Q: The target is a phosphotransferase from the Telluria group, possibly a single domain of it: MTSVPPSPVFHVIDPAVLLEAAAGNQEIALLLSHTYIDSAPATYARLQQGLQLGDFSAIASQSHALKGMTMLIGAKELTSLLQEMEQAARQRQRLALAEQRLTVLYPAVFEEMQLSIAHSTPGNHA

The starting antibody Fv, numbered sequentially along each chain, is: VH: QVQLQQSGPELVRPGVSVKISCKGSGYITIYDYFHWVKQSHAESLEWIGVIQLENGNTNYNQKFKDKATMTVDISSSTAYLELARLTSEDSAIYYCARGTTPITFFNYWGQGTLVTVSS VL: DIVMTQTPKFLLVSAGDKVTITCKASQSIDQFLTWYQQKPGQSPKLLIYYTSYRRAGVPDRFTGSGYGTDFTFTISTVQAEDLAVYFCQQIYSNPLTFGGGTKVEIK

Folding the sequences together gives this model.
């Protein structure tokens, strides 16, 4: 081990928002981070299934559910995208470009959350 | 963090098959996707396809559909690439990479597996 | 298939120089463009995704820009450790396709 990595710059999450949601408690913030990592993939999979099937009820409900998670981690761009998709689905409308942007923004947020956890965990460099 | 450990180099004769592995560790979920990429030389990267760990569902680059077979073992978080009826054109470094959706960037890569086909 | 045309193929530069690499898509890919760095003997490493988003830990001398069909990757002040082959990749549609690469060497 010959280097200490620099503090990460996050583009699509905001750890300060997460810490504020945890009332400044770093251990709670880490717990919320793990909760996101553990829960978001299943919600995203259900959203993708709704999109594949043209199921507007599922698109609206899963966009709403995922939006609730992304708000806590300060993922403003993804949160806005999910809000847009939820509203469109309630009107039985599809937003093709927004749906395609989701396929990049969701993984980007997930990647930054994983890196955030790794930088917060003492001695963890796996 | 995510680590992807690939099996070692292969030296094989033309006409046989080879199966290489990519074992994921760290924060790997059943919703993750394993991609395979061929590097024939320093400036040539080609996407072979993608497989989902949860269910083994695949999407192949049509160019490789008759050459490559991707499988997974969910219990060991391991993806496999089998290359059939090898010729010298199949000599390359083969990488696995991880994405969290089937069409996205690859944030983690294996170390690569050199396959050499020699008569 | 979406063809990614990357130029130049080769750059020989001095430390401190600005490096500019371009990537042109055969059809619009909006902002779904990724840049990788591959140092000698290593696997590719993600630097920039969604055209301009630096991965956490990537130095700020690396930047990306563009939209639609025309994309640019820049190293503002190249350093010795930046010796690598650089690839663009479209992540707009399957099959995912890469540019032909740019080899950057330092004098």
């Amino acid at each position: 081990m010959t280097s200490v990595p620099p503090s990460p710059v996050f583009h699509v999450i905001d750890p300060a928002v997460l810490l504020e949601a945890a009332a400044g408690n770093q251990e709670i913030a880490l717990l919320l981070s793990h909760t996101y990592i553990d829960s978001a993939p299943a919600t995203y999979a259900r959203l993708q299934q709704g999109l594949q099937l043209g199921d507007f009820s599922a698109i609206a409900s899963q966009s709403h559910a995922l939006k609730g998670m992304t708000m806590l981690i300060g993922a403003k761009e993804l949160t806005s995208l999910l809000q847009e998709m939820e509203q469109a689905a309630r009107q039985r409308q599809r937003l093709a470009l927004a749906e395609q942007r989701l396929t990049v923004l969701y993984p980007a947020v997930f990647e930054e959350m994983q890196l955030s956890i790794a930088h917060s965990t003492p001695g963890n460099h796996a | 963090q995510v680590q992807l450990q690939q099996s070692g180099p292969e030296l094989v004769r033309p006409g046989v098959s080879v199966k290489i592995s990519c074992k994921g560790s760290g924060y790997i979920t059943i919703y993750d996707y394993f991609h395979w990429v061929k590097q024939s030389h320093a400036e040539s990267l080609e996407w072979i396809g993608v497989i989902q760990l949860e269910n083994g569902n695949t999407n192949y680059n049509q160019k490789f559909k008759d050459k490559a077979t991707m499988t997974v073992d969910i219990s060991s978080s391991t993806a496999y690439l089998e290359l059939a009826r090898l010729t010298s054109e199949d000599s390359a470094i083969y990488y696995c990479a991880r994405g969290t959706t089937p069409i996205t960037f690859f944030n983690y890569w294996g170390q690569g597996t050199l396959v050499t086909v020699s008569s | 298939d979406i063809v990614m045309t990357q130029t130049p193929k080769f750059l020989l530069v001095s430390a401190g120089d600005k490096v500019t690499i371009t990537c042109k898509a055969s059809q619009s890919i909006d902002q779904f463009l990724t840049w990788y760095q591959q140092k000698p003997g290593q696997s590719p490493k993600l630097l920039i995704y969604y055209t301009s988003y630096r991965r956490a830990g990537v130095p700020d001398r690396f930047t990306g820009s563009g939209y639609g069909t025309d994309f640019t990757f820049t190293i503002s002040t190249v350093q010795a450790e930046d010796l690598a082959v650089y690839f663009c990749q479209q992540i707009y549609s399957n099959p995912l396709t890469f540019g032909g690469g740019t080899k950057v060497e330092i004098k």

A: All structures and binding effects here are computational predictions, with no experimental measurements behind them.

Q: With H: and L: marking the antibody's heavy and light chains, and target residues unprefixed, what do H:T100L and L:I91L do together?

A: The variant ranks worse. In the starting design, H:Thr100 in CDR-H3 rests against Phe110, while L:Ile91 in CDR-L3 only grazes Val104. The variant cannot be placed reliably on the target, so its contacts are unknown, and neither edit can be blamed individually.

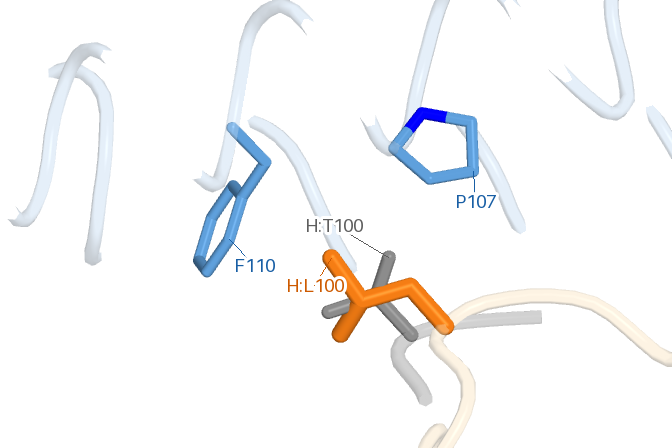
H:T100L near Pro107 and Phe110, with the old side chain gray, the new one orange and target residues blue. Only one of the repeated predictions is pictured each time, with dashes for its possible hydrogen bonds; the text follows the consensus of the predictions, so the two can differ.

Q: What about H:Y27N in CDR-H1?

A: The predicted effect is negative. H:Tyr27 hydrogen-bonds to Gln114 through its backbone, which asparagine could also do, so the ring itself may matter. With the new binding arrangement uncertain, that remains a guess.

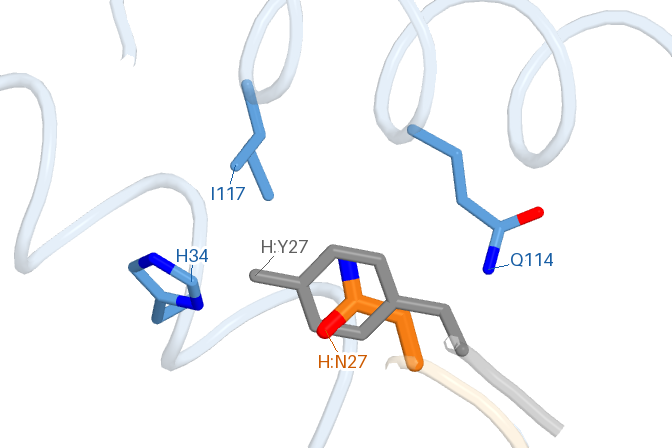
H:Y27N with target residues His34, Gln114 and Ile117.

Q: How does H:F105M fare alongside L:Y53H?

A: Predicted affinity rises sharply. In CDR-H3, H:Phe105 lies against Pro107 and Ala108, and the flexible methionine reaches Val104 as well. In CDR-L2, histidine gives up the tyrosine's contacts with His11 and Val12, but keeps the hydrogen bond to Glu77 and nestles against that residue.

The antibody also shifts. H:Ile103 gains a backbone hydrogen bond to Thr103 and H:Tyr108 bonds to Glu111, while H:Arg98 lets go of Gln114 and H:Tyr31 leaves Pro41 and Ala42. The gain may come from either edit or their joint repositioning of the antibody. Both enter the working design.

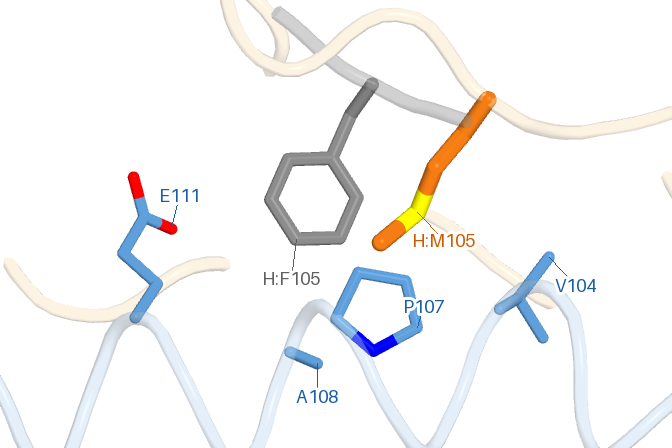
H:F105M with target residues Val104, Pro107, Ala108 and Glu111.

Q: And H:T100M on that background?

A: It ranks better and is carried forward. H:Thr100 now only brushes Tyr44, Thr103 and Pro107, whereas methionine settles against Tyr106, Pro107 and Phe110. A long, pliable, nonpolar side chain plausibly fills this ring-lined patch more fully. H:Tyr31 regains Pro41 and Ala42, and H:Tyr27 bonds to the backbone of Ile37, though H:Met105 loses Pro107. The earlier leucine came with another edit and before the shift, so it offers no clean comparison.

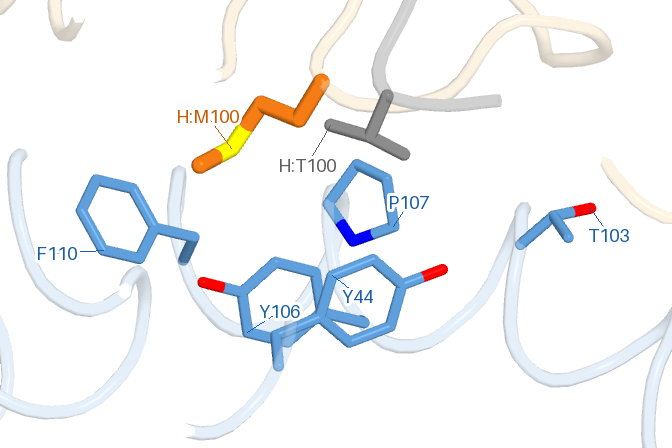
H:T100M with target residues Tyr44, Thr103, Tyr106, Pro107 and Phe110.

Q: What happens with H:T104K, also in CDR-H3?

A: Predicted affinity falls steeply. H:Thr104 hydrogen-bonds to the backbone of the target's Thr103. A long, charged lysine may be a poor substitute so close to the helix, but the variant has no dependable placement to confirm this.

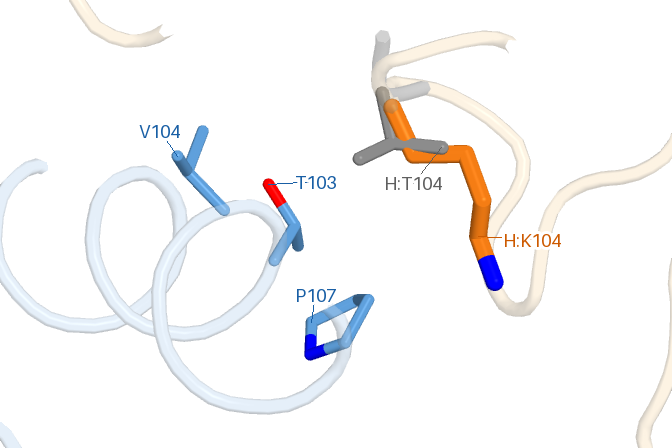
H:T104K with target residues Thr103, Val104 and Pro107.

Q: In the same loop, what does H:T101W do?

A: The predicted effect is strongly negative. H:Thr101 touches Tyr44 and Thr103 and hydrogen-bonds to the latter's backbone. Tryptophan keeps the touches and extends to Gln48 and Leu51, but loses that bond, while L:Asp30 parts from Leu97. The extra surface apparently fails to repay the lost polar anchor or the cost of fitting a bulky ring.

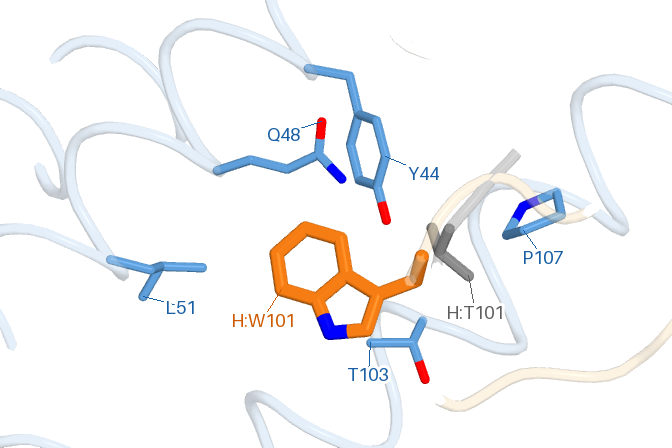
H:T101W with target residues Tyr44, Gln48, Leu51, Thr103 and Pro107.

Q: And H:T101N?

A: This variant ranks better, and the edit joins the working design. Asparagine preserves the threonine's contacts, including the bond to the Thr103 backbone, and adds hydrogen bonds to Tyr44 and Gln48. Its compact amide can both donate and accept, which probably suits this polar spot. Elsewhere, H:Thr29 meets Pro41 and H:Thr104 closes on Thr103, while H:Met105 loses Ala108.

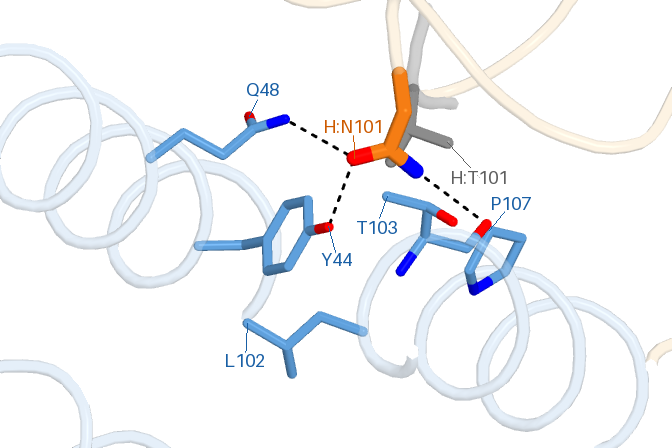
H:T101N with target residues Tyr44, Gln48, Leu102, Thr103 and Pro107.

Q: How about H:N107R, further along CDR-H3?

A: It ranks far worse. H:Asn107 merely skims Pro107 and Glu111. Arginine lies against Ala108 and Glu111 and forms a salt bridge with the glutamate, but H:Ile103 and H:Thr104 both lose their hydrogen bonds to Thr103. The new charge pair may come at the price of unseating the loop.

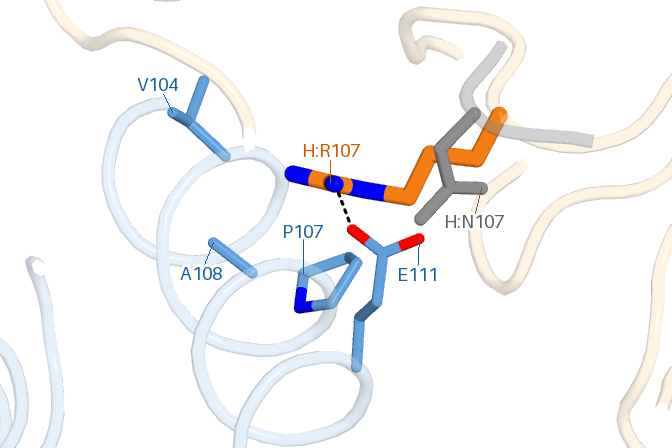
H:N107R with target residues Val104, Pro107, Ala108 and Glu111.

Q: What is the effect of L:Y49I in the framework?

A: There is a large fall in predicted affinity. L:Tyr49 covers Val104 and Ala108, and a shorter, branched isoleucine may not reproduce that fit. The model leaves the variant's position unresolved.

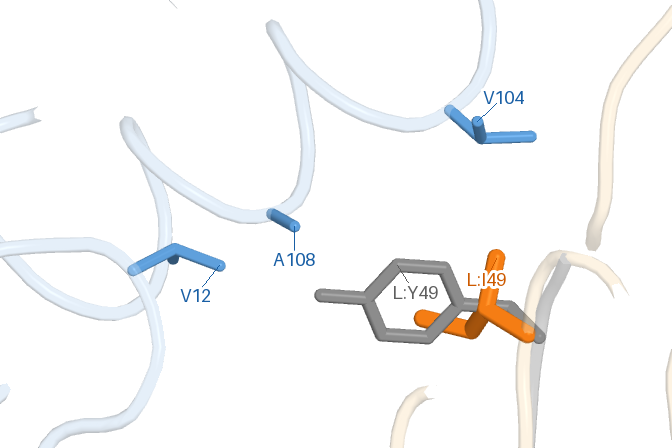
L:Y49I, laid onto the earlier design's pose, with target residues Val12, Val104 and Ala108.

Q: What comes of H:Y31W in CDR-H1?

A: The ranking is essentially unchanged, so tyrosine stays. Either ring lies across Pro41, Ala42 and Ala45. These small side chains seem to offer a shallow surface where a larger ring finds nothing extra.

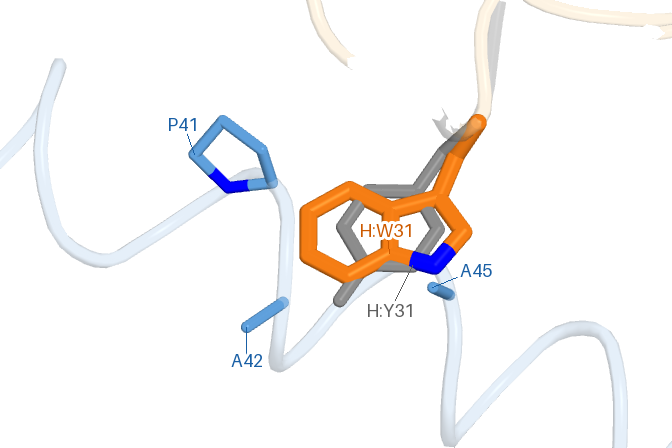
H:Y31W with target residues Pro41, Ala42 and Ala45.

Q: And H:N107Y combined with L:H53K?

A: The predicted effect is roughly neutral, and neither edit is kept. Tyrosine makes fuller contact than asparagine, resting on Pro107, Ala108 and Glu111, while lysine trades histidine's hydrogen bond to Glu77 for a salt bridge. However, H:Ile103 loses its bond to Thr103, and H:Thr104 no longer presses against that residue. Gains and losses may cancel, but the edits' separate effects are unknown.

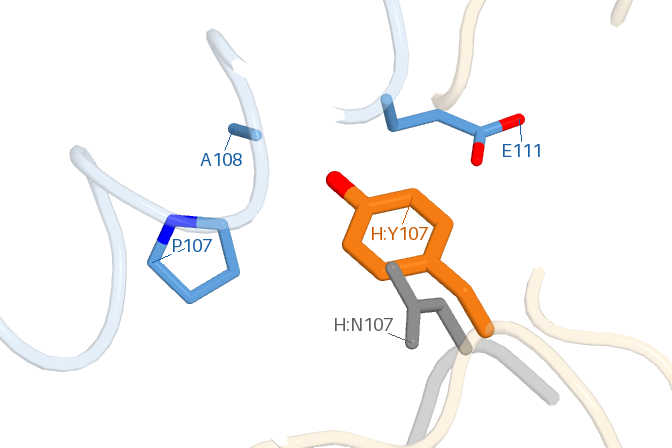
H:N107Y with target residues Pro107, Ala108 and Glu111.

Q: What does L:Y50G do in CDR-L2?

A: The variant ranks much worse. L:Tyr50 leans on Arg101 and Val104, whereas glycine makes no lasting contact. L:His53 also loses its hydrogen bond to Glu77, suggesting that the ring both covers the target and helps hold its own loop in place.

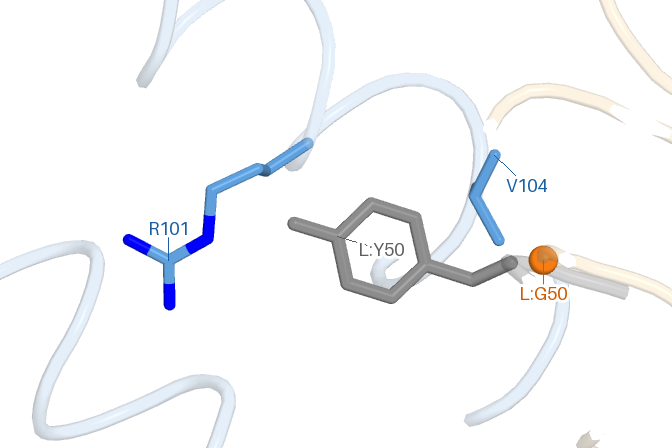
L:Y50G with target residues Arg101 and Val104.

Q: How do L:Y49F and L:Y92R perform together?

A: Their predicted effect is heavily negative. Beforehand, L:Tyr49 sits on Val104 and Ala108, and L:Tyr92 in CDR-L3 bonds to Gln100 through its backbone. One edit removes a hydroxyl and the other introduces a positive charge. With no trustworthy model of the complex, contacts cannot explain the loss or assign it to either.

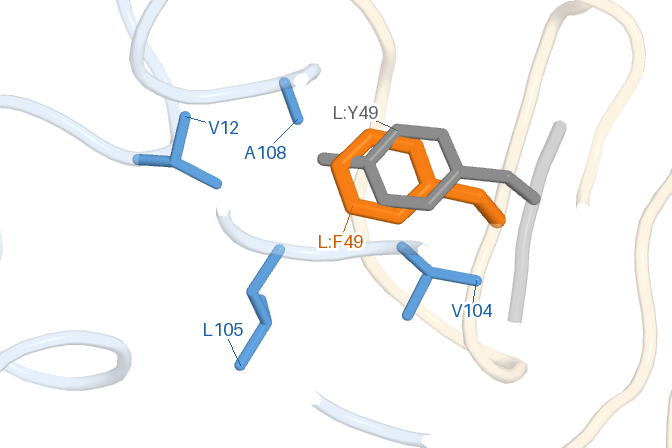
L:Y49F with target residues Val12, Val104, Leu105 and Ala108.

Q: What about H:I103V with L:F32K?

A: Predicted affinity falls a long way. H:Ile103 in CDR-H3 bonds to Thr103 through its backbone, which valine could in principle preserve. L:Phe32 in CDR-L1 lies along Gln100 and Arg101, where lysine might be repelled by the arginine. That is speculation, since the placement is uncertain and the edits come together.

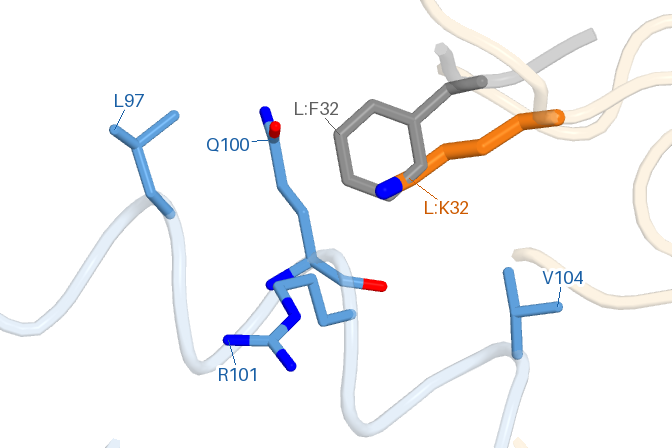
L:F32K with target residues Leu97, Gln100, Arg101 and Val104.

Q: Which design is best overall?

A: The one carrying H:T100M, H:T101N, H:F105M and L:Y53H. It ranks far better than the start, and its interface is predicted with confidence: VH: QVQLQQSGPELVRPGVSVKISCKGSGYITIYDYFHWVKQSHAESLEWIGVIQLENGNTNYNQKFKDKATMTVDISSSTAYLELARLTSEDSAIYYCARGMNPITMFNYWGQGTLVTVSS VL: DIVMTQTPKFLLVSAGDKVTITCKASQSIDQFLTWYQQKPGQSPKLLIYYTSHRRAGVPDRFTGSGYGTDFTFTISTVQAEDLAVYFCQQIYSNPLTFGGGTKVEIK

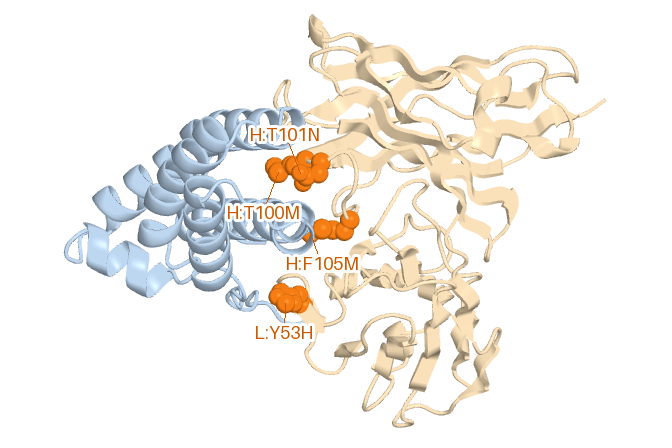
The whole final complex, with the target pale blue, the binder pale orange and side chains that differ from the start as orange spheres.

Q: What does this target want from a binder?

A: The predictions favor a CDR-H3 fitted closely to the helix running from Gln100 to Gln114. That means a flexible, nonpolar methionine at H:100 against Tyr106, Pro107 and Phe110, and a compact amide at H:101 bonding to Tyr44, Gln48 and Thr103, with H:Ile103 and H:Thr104 also anchored to Thr103. Methionine at H:105 over Val104 and Pro107, and histidine at L:53 beside Glu77, are favored as a pair.

Around that core, the predictions support keeping tyrosines at H:27, L:49 and L:50, an aromatic ring at H:31 and, less certainly, L:Phe32 and L:Tyr92. H:Tyr108 and L:Arg55 already give Glu111 polar partners. They disfavor a bulky ring at H:101, lysine at H:104, arginine at H:107 and smaller replacements for those tyrosines. Extra contacts or a new salt bridge bring no predicted gain in variants that give up hydrogen bonds to Thr103.